# Mutating a helical minibinder against a TIGR01244 family phosphatase

The starting design was an 87-residue minibinder that lay with two helices against a TIGR01244 family phosphatase from Gammaproteobacteria. All structures and changes in binding described here came from prediction, not measurement.

Target sequence: MDIRKLDDTLSVSPQVTPADVEQIAKAGFRTLISNRPEGEGADQPATDELADAARKHGLDWVYMPVAPGNITDADIANFRQFLESAAGPALAFCRTGTRCTKLWAFSNAQRGDIDALLRTAGAAGYDLTDQRERMVGLANTR

Starting binder sequence: SEELRRITEEFPRKLREANEHLKKDLQYLGEALQKALRAAGGDEARVREARRRHELFTGHAFDNFEEEVHPARFAFRRKLEEWRRNQ

A model of the two together, with the target as the first chain:
Amino acid sequence: MDIRKLDDTLSVSPQVTPADVEQIAKAGFRTLISNRPEGEGADQPATDELADAARKHGLDWVYMPVAPGNITDADIANFRQFLESAAGPALAFCRTGTRCTKLWAFSNAQRGDIDALLRTAGAAGYDLTDQRERMVGLANTR
Amino acid sequence: SEELRRITEEFPRKLREANEHLKKDLQYLGEALQKALRAAGGDEARVREARRRHELFTGHAFDNFEEEVHPARFAFRRKLEEWRRNQ
């Protein structure tokens, strides 16, 4: 299990398993979020199996799928709204954690220092420097 | 040098890993399609849905591959440029 903290509200991870969920709950997370559409790959546990494990261990389960390679403005808005209303720390996962980290960075682009967001993502292992122009666009229009 | 070796070996490794993930995804999706077609039993609506899902998630598999490769290539070029500048 490979949890990578981005800020006080959100941590991200590659795909998690039902067996990981107990550790996630013990680490103090309140919410487990999947950004990975059901049925995407061979190494992907069934979404309902993860949801059942999350409920068993007292985690809120959120299914907020995002297509790889096409993160839309609606995806960003939905994720930002979740981050603004979160009751406690959340763990988001997709295949590698990249989609989750992009969502976080895009959600914070208007209010945050873009260079600081990119440095935080990089320290967590996600080089998003190729997303800088989109983040600047988000900061200027939203 | 040891640093140059590390830089030049990292991207091919990442590319091999991404390719293995893509192969596994495509094999899984093909098997899932065949299973769904057998379960459909000739029901045209179920056959259409099985093929639609296969096409959709095949696209996701290629997008996931690109998502692994693009950052790795970008980092590789950046690290090489930094290394060259420091010589």

On the binder's first helix, H21 and D25 engaged target R95, while Y28 rested on target G41 and A42. The second helix ran from F57, against the target loop containing E40, past target P68 and the basic residues R95, R99 and K102, to a salt bridge between binder R78 and target D127.

Each round mutated the parent sequence, meaning the best binder found up to that point, and was judged against it.

## Round 1: A75K

Binder A75, on the second helix, only grazed target D127. Lysine scored about level with it, and the parent sequence was retained. The new side chain also made little contact with D127, so an opposite charge nearby did not produce a salt bridge.

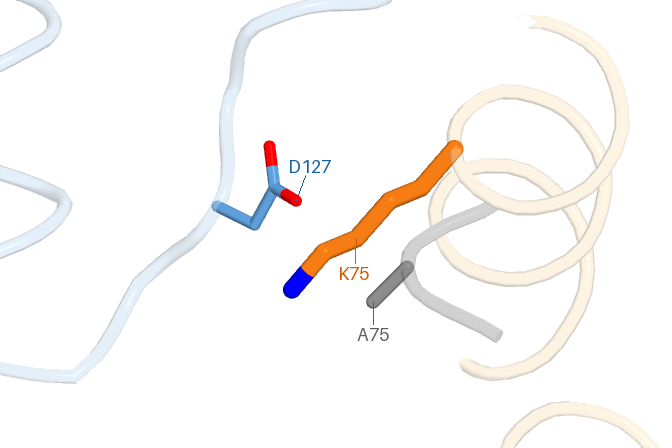
A75K beside target D127, with the old side chain in gray, the new one in orange and the target in blue. Dashes in these pictures mark polar contacts in a single prediction; the text counts only contacts that most of the models share.

## Round 2: R53A/E67F/E68N

On the binder's second helix, R53 brushed target E38, E67 lay against target T98 and paired with K102, and E68 paired with target R95. The variant was a poorer predicted binder and was discarded. It could not be placed reliably on the target. Removing two acids that faced basic residues was a plausible cause, although the three mutations were not separated.

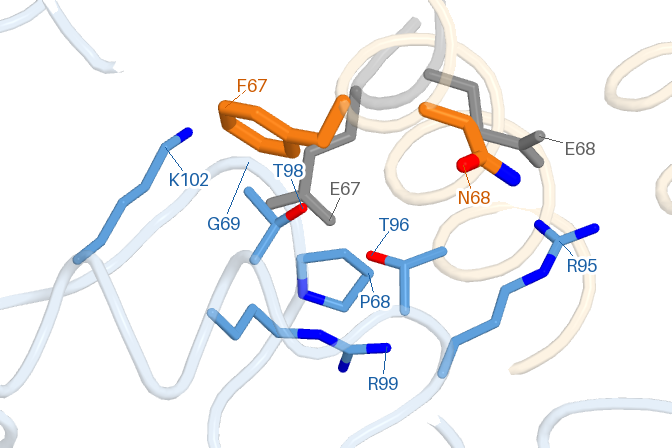
E67F and E68N overlaid on the parent's pose, near target R95, T98 and K102.

## Round 3: F11L/N64D

Binder F11, on the first helix, had no consistent target contact. N64, on the second, hydrogen-bonded to target E40 and R99 and lay against P68 and R95. The double mutant scored above the starting design and became the parent sequence.

Binder L11 remained out of contact, and E67 left target T98. D64 kept the packing of the asparagine and formed salt bridges with both target arginines, at the price of a like charge near E40. These bridges probably outweighed the repulsion, though a contribution from F11L could not be excluded.

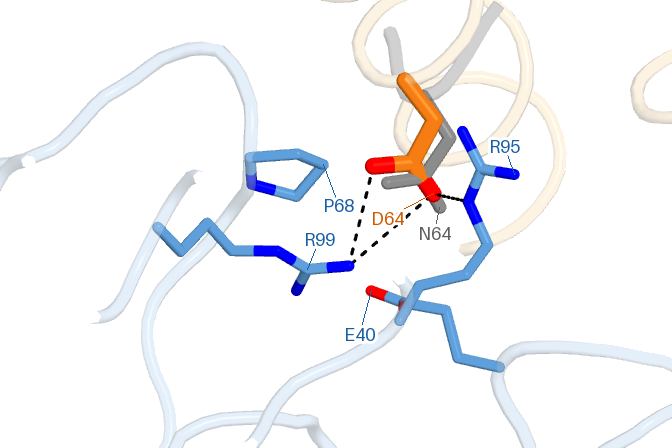
N64D among target E40, P68, R95 and R99.

## Round 4: K24W

Binder K24, on the first helix, made only glancing contact with target A42. With tryptophan, the design was far inferior by the score and was dropped. No dependable pose emerged. The lysine's sparse contacts did not explain so large an effect.

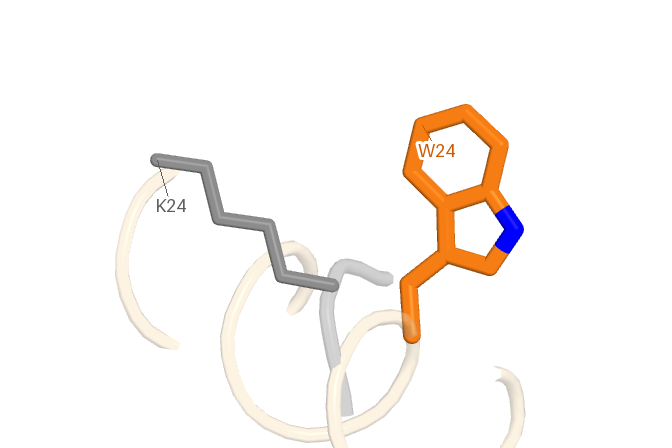
K24W overlaid on the parent's pose, with no target residue close enough to be drawn.

## Round 5: E67K

In the parent sequence, E67 rested on target P68 and formed a salt bridge with K102. Reversing its charge gave a much poorer predicted binder, which was rejected. Its position on the target was uncertain, probably because lysine replaced an attraction with repulsion from target K102 and nearby R99.

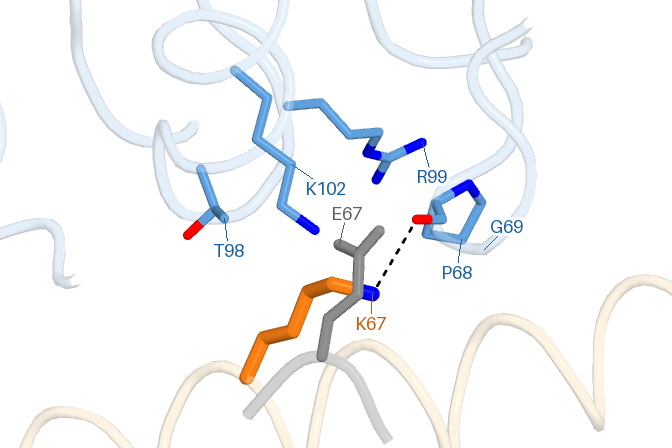
E67K near target P68, R99 and K102.

## Round 6: E67R/E68N

Binder E67 and E68 formed salt bridges with target K102 and R95, respectively. This pair of mutations scored far below the parent sequence and was not kept. No convincing complex was predicted. The result agreed with round 5 in suggesting that positive charge suited this basic patch badly, although the loss of E68 may also have mattered.

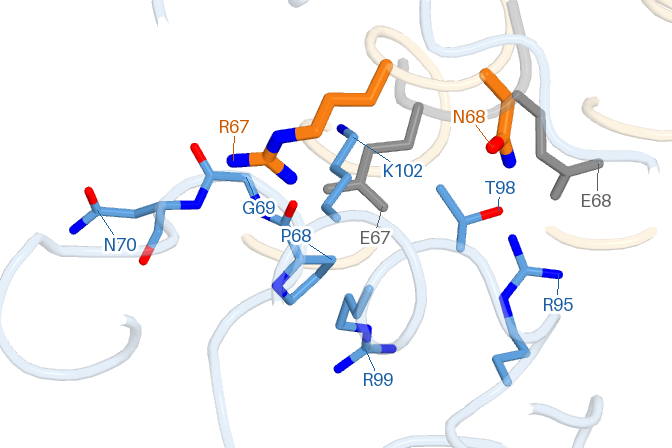
E67R and E68N overlaid on the parent's pose, near target R95, R99 and K102.

## Round 7: H60G

Binder H60, on the second helix, hydrogen-bonded to target E40 and packed against E40, A67 and P68. Removing its side chain left the score essentially unchanged, and the parent sequence stayed in place.

Glycine scarcely reached target P68. Binder D63 lost contact with target P68 and G69, as did F57 with target E38. Meanwhile, binder K24 gained a salt bridge to target D43, and Y28 settled against target G39 and E40. Gains on the first helix apparently offset losses on the second.

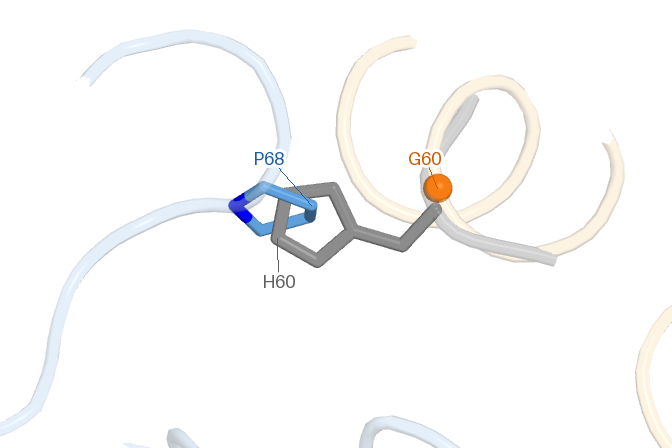
H60G beside target P68, with the earlier binder overlaid on the new pose.

## Round 8: D64G

Binder D64 bridged target R95 and R99 while packing against P68 and R95. The glycine variant was a far poorer predicted binder and was set aside. It had no trustworthy pose. Unlike position 60, this site seemed to need its side chain, whose removal eliminated both charge pairing and packing.

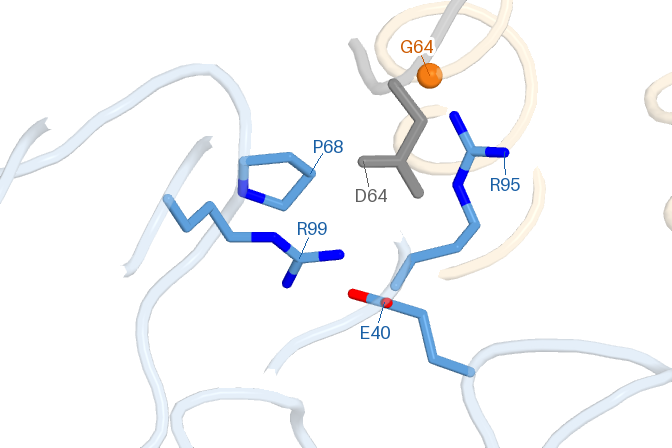
D64G overlaid on the parent's pose, among target E40, P68, R95 and R99.

## Round 9: D64F

The same aspartate, lying between target E40, P68 and the two arginines, was changed to phenylalanine. The variant scored far below the parent sequence, so D64 remained. The binder could not be confidently docked. A large nonpolar ring probably fitted badly among charged groups that had accommodated the small, polar asparagine and aspartate.

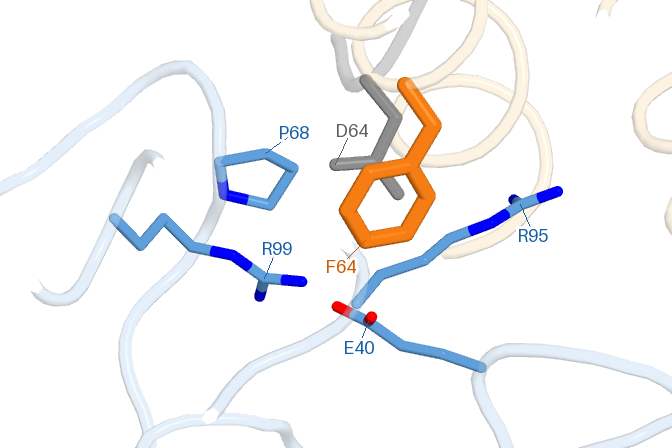
D64F among target E40, P68, R95 and R99.

## Round 10: Y28F/L29I/E67V

On the binder's first helix, Y28 covered target G41 and A42, and L29 lightly touched target G39 and E40. On the second, E67 paired with target K102. By the score, the triple mutant was greatly inferior, and it was abandoned. Its binding mode was unresolved. Valine could offer K102 no polar partner, but the missing tyrosine hydroxyl or the branching of isoleucine might also have contributed.

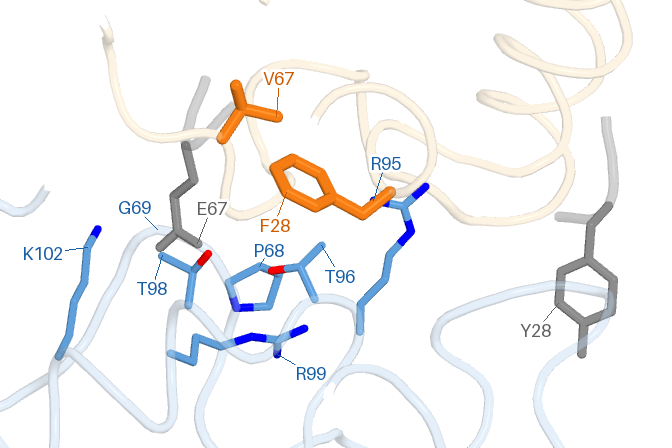
E67V and Y28F, with target P68, T98 and K102 among the residues drawn.

## Round 11: F57N

Binder F57, on the second helix, lay across the target loop from P37 to E40. Asparagine made a poorer predicted binder and was not adopted.

N57 hydrogen-bonded to the backbone of target G39, and binder E67 regained contact with target T98. However, the ring's packing disappeared, along with hydrogen bonds from binder H21, D25 and H60 to target R95, the A42 backbone and E40, respectively. A small polar group was apparently no substitute for broad coverage of the loop.

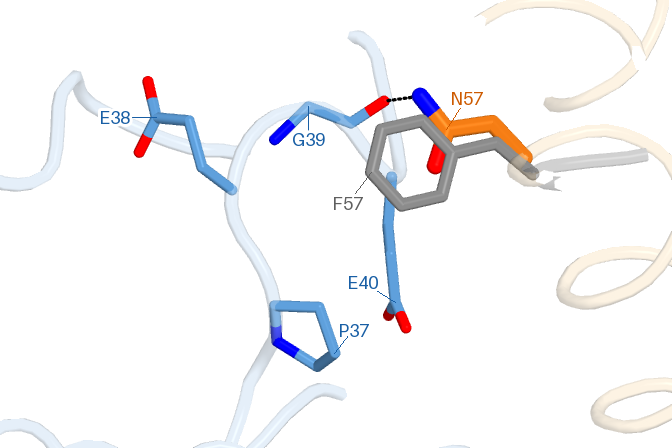
F57N against target P37, E38, G39 and E40.

## Round 12: F57D

The phenylalanine covering target P37 to E40 was next changed to aspartate. This design scored far below the parent sequence and was discarded. No reliable pose was found. Aspartate resembles asparagine in size, so the heavier penalty probably reflected its negative charge beside target E38 and E40.

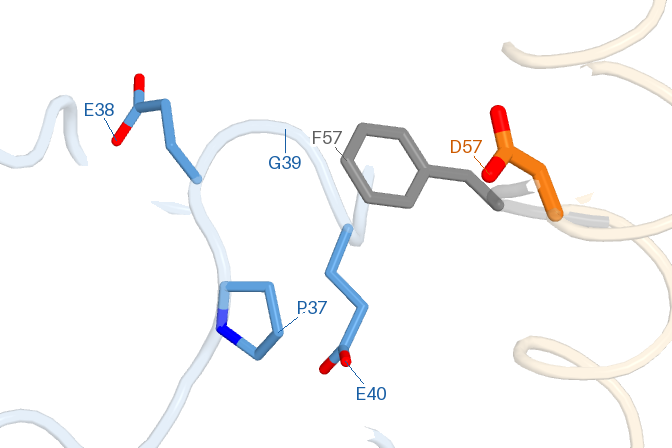
F57D against target P37, E38, G39 and E40.

## Round 13: E67N

Binder E67 still touched target P68 and paired with K102. The asparagine variant was superior by the score and became the parent sequence.

N67 hydrogen-bonded to target K102 and the backbone of P68. Elsewhere, binder H21 lost its hydrogen bond and E68 its salt bridge to target R95, and D25 lost its bond to the target A42 backbone. An amide can both donate and accept hydrogen bonds, which may have let it serve a backbone group and a lysine together. Position 67 evidently did not require a negative charge.

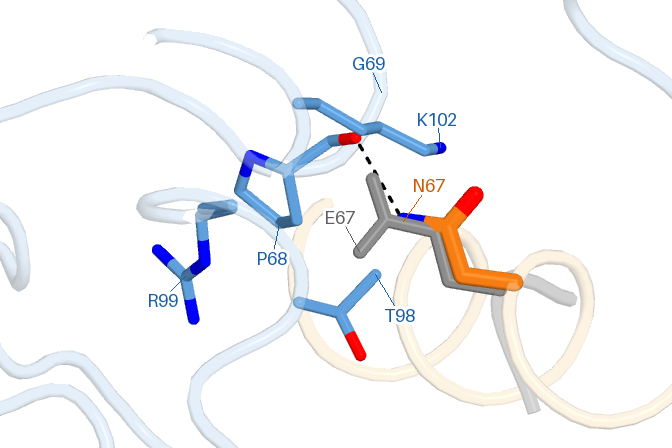
E67N near target P68, T98 and K102.

## Round 14: D64P

Binder D64 retained its salt bridges to target R95 and R99 in the new parent sequence. Proline gave a much poorer predicted binder and was rejected. The complex could not be modelled with confidence. Besides removing the charge, proline lacks a backbone amide hydrogen and probably disturbed the second helix.

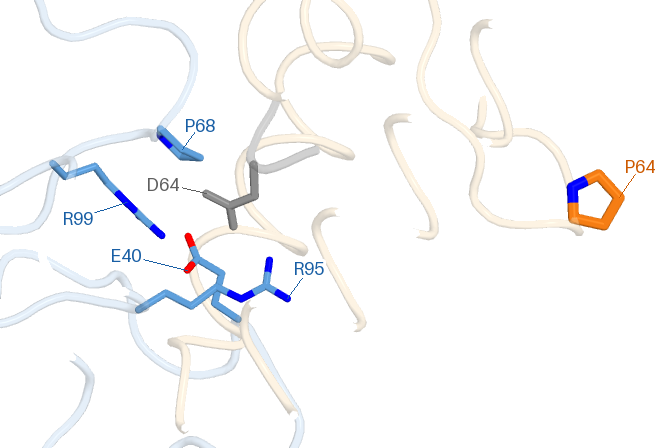
D64P overlaid on the parent's pose, among target E40, P68, R95 and R99.

## Round 15: H60L

Binder H60 packed against target P37, E40, A67 and P68 and hydrogen-bonded to E40. Leucine scored far below histidine and was not carried forward. No well-defined pose remained. Because glycine had been tolerated in an earlier parent sequence, the lost hydrogen bond was an insufficient explanation. A branched nonpolar group may instead have crowded the site or shielded target E40 from water.

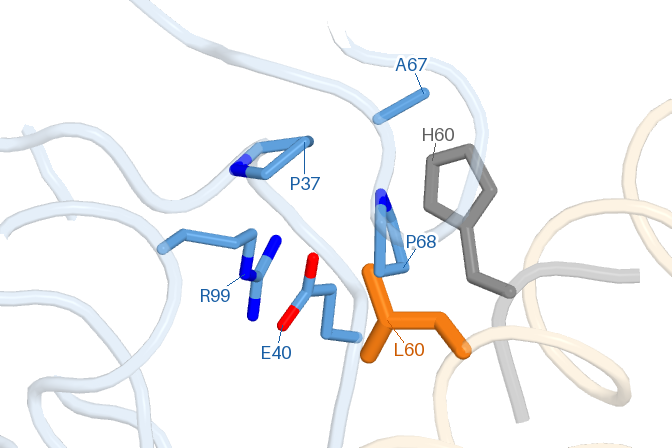
H60L among target P37, E40, A67 and P68.

## Round 16: D63V

Binder D63, on the second helix, rested on target P68 and G69. The valine variant was a better predicted binder and took over as the parent sequence.

V63 touched the same residues, and a nonpolar side chain probably suited this proline and glycine surface better than a carboxylate. Binder D25 recovered its bond to the target A42 backbone, E68 paired again with target R95, and N67 reached target T98. In exchange, binder H60 left target P37, D64 lost its bridge to target R95, and N67 lost its bond to the target P68 backbone.

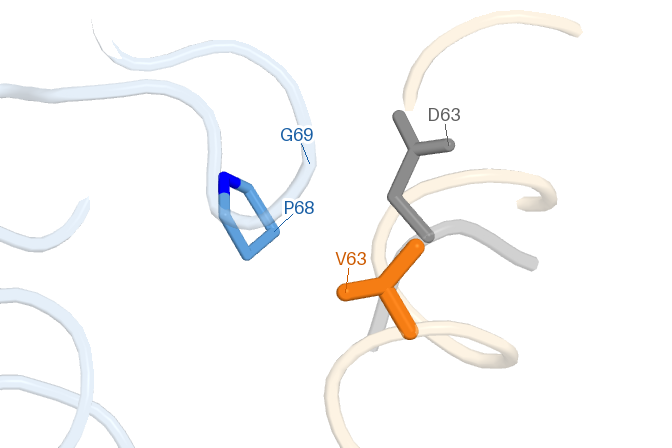
D63V against target P68 and G69.

## Round 17: H21D/H60R/N67M

Binder H21 lay against target R95, H60 hydrogen-bonded to target E40 beside A67 and P68, and N67 now packed on target T96 and T98. The combination was far inferior by the score and was dropped. Its placement was unreliable, and no single mutation could be blamed. Arginine might have been too large at position 60, or methionine insufficiently polar at 67.

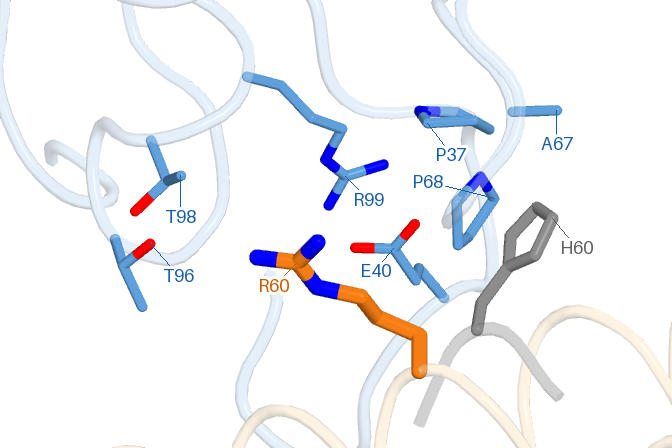
H60R near target P37, E40, P68 and R99.

## Round 18: L56E/N67E/P71Q

On the binder's second helix, L56 had no persistent target contact, N67 touched target T96 and T98, and P71 just reached target G125. The variant scored above the parent sequence and replaced it.

Binder E56 stayed clear of the target, E67 packed on target T98 without its former salt bridge, and Q71 packed on target Y126. Replacing a proline may have regularized the helix and helped it meet this target loop, but the three mutations were not tested individually.

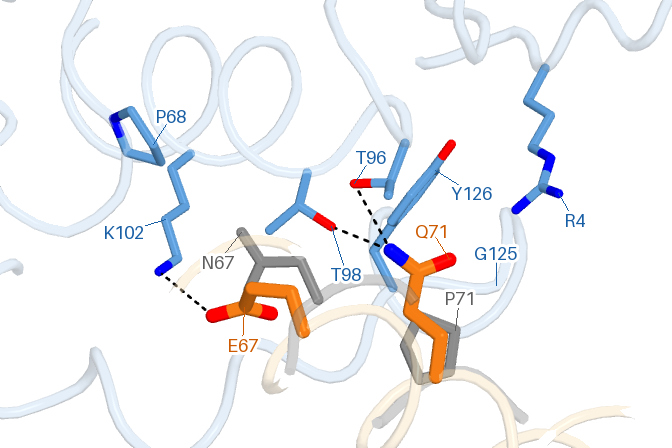
N67E and P71Q near target T98, K102, G125 and Y126.

## The resulting design

The design from round 18 was the best overall and a far better predicted binder than the starting design, with a confidently modelled interface. It carried F11L/L56E/D63V/N64D/P71Q, position 67 having returned to glutamate.

Final binder sequence: SEELRRITEELPRKLREANEHLKKDLQYLGEALQKALRAAGGDEARVREARRRHEEFTGHAFVDFEEEVHQARFAFRRKLEEWRRNQ

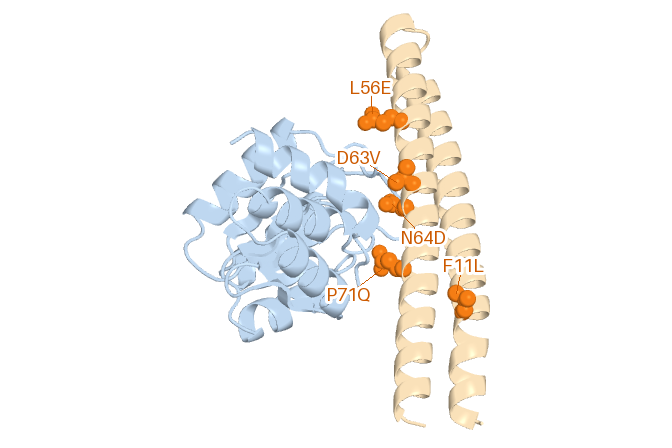
The whole final complex, with the target in pale blue, the binder in pale orange and side chains that differ from the start as orange spheres.

## What the target favored

The predictions favored acidic and polar groups facing the target's basic patch. Binder position 64 did best with aspartate, which finally paired with target R99, while H21, D25 and E68 engaged target R95. Position 67 accepted glutamate or asparagine. On either side of binder H60, nonpolar packing was preferred, with phenylalanine at 57 over the target's P37 to E40 loop and valine at 63 against target P68.

Farther along the final binder's second helix, Q71 and F74 packed on target Y126, while H70 and R77 made polar contacts with target D127. The individual value of these contacts was not established.

The predictions disfavored positive charge at binder position 67, small polar residues and especially an acid at 57, glycine, phenylalanine or proline at 64, and tryptophan at 24. At position 60, they tolerated losing the histidine side chain but not replacing it with leucine.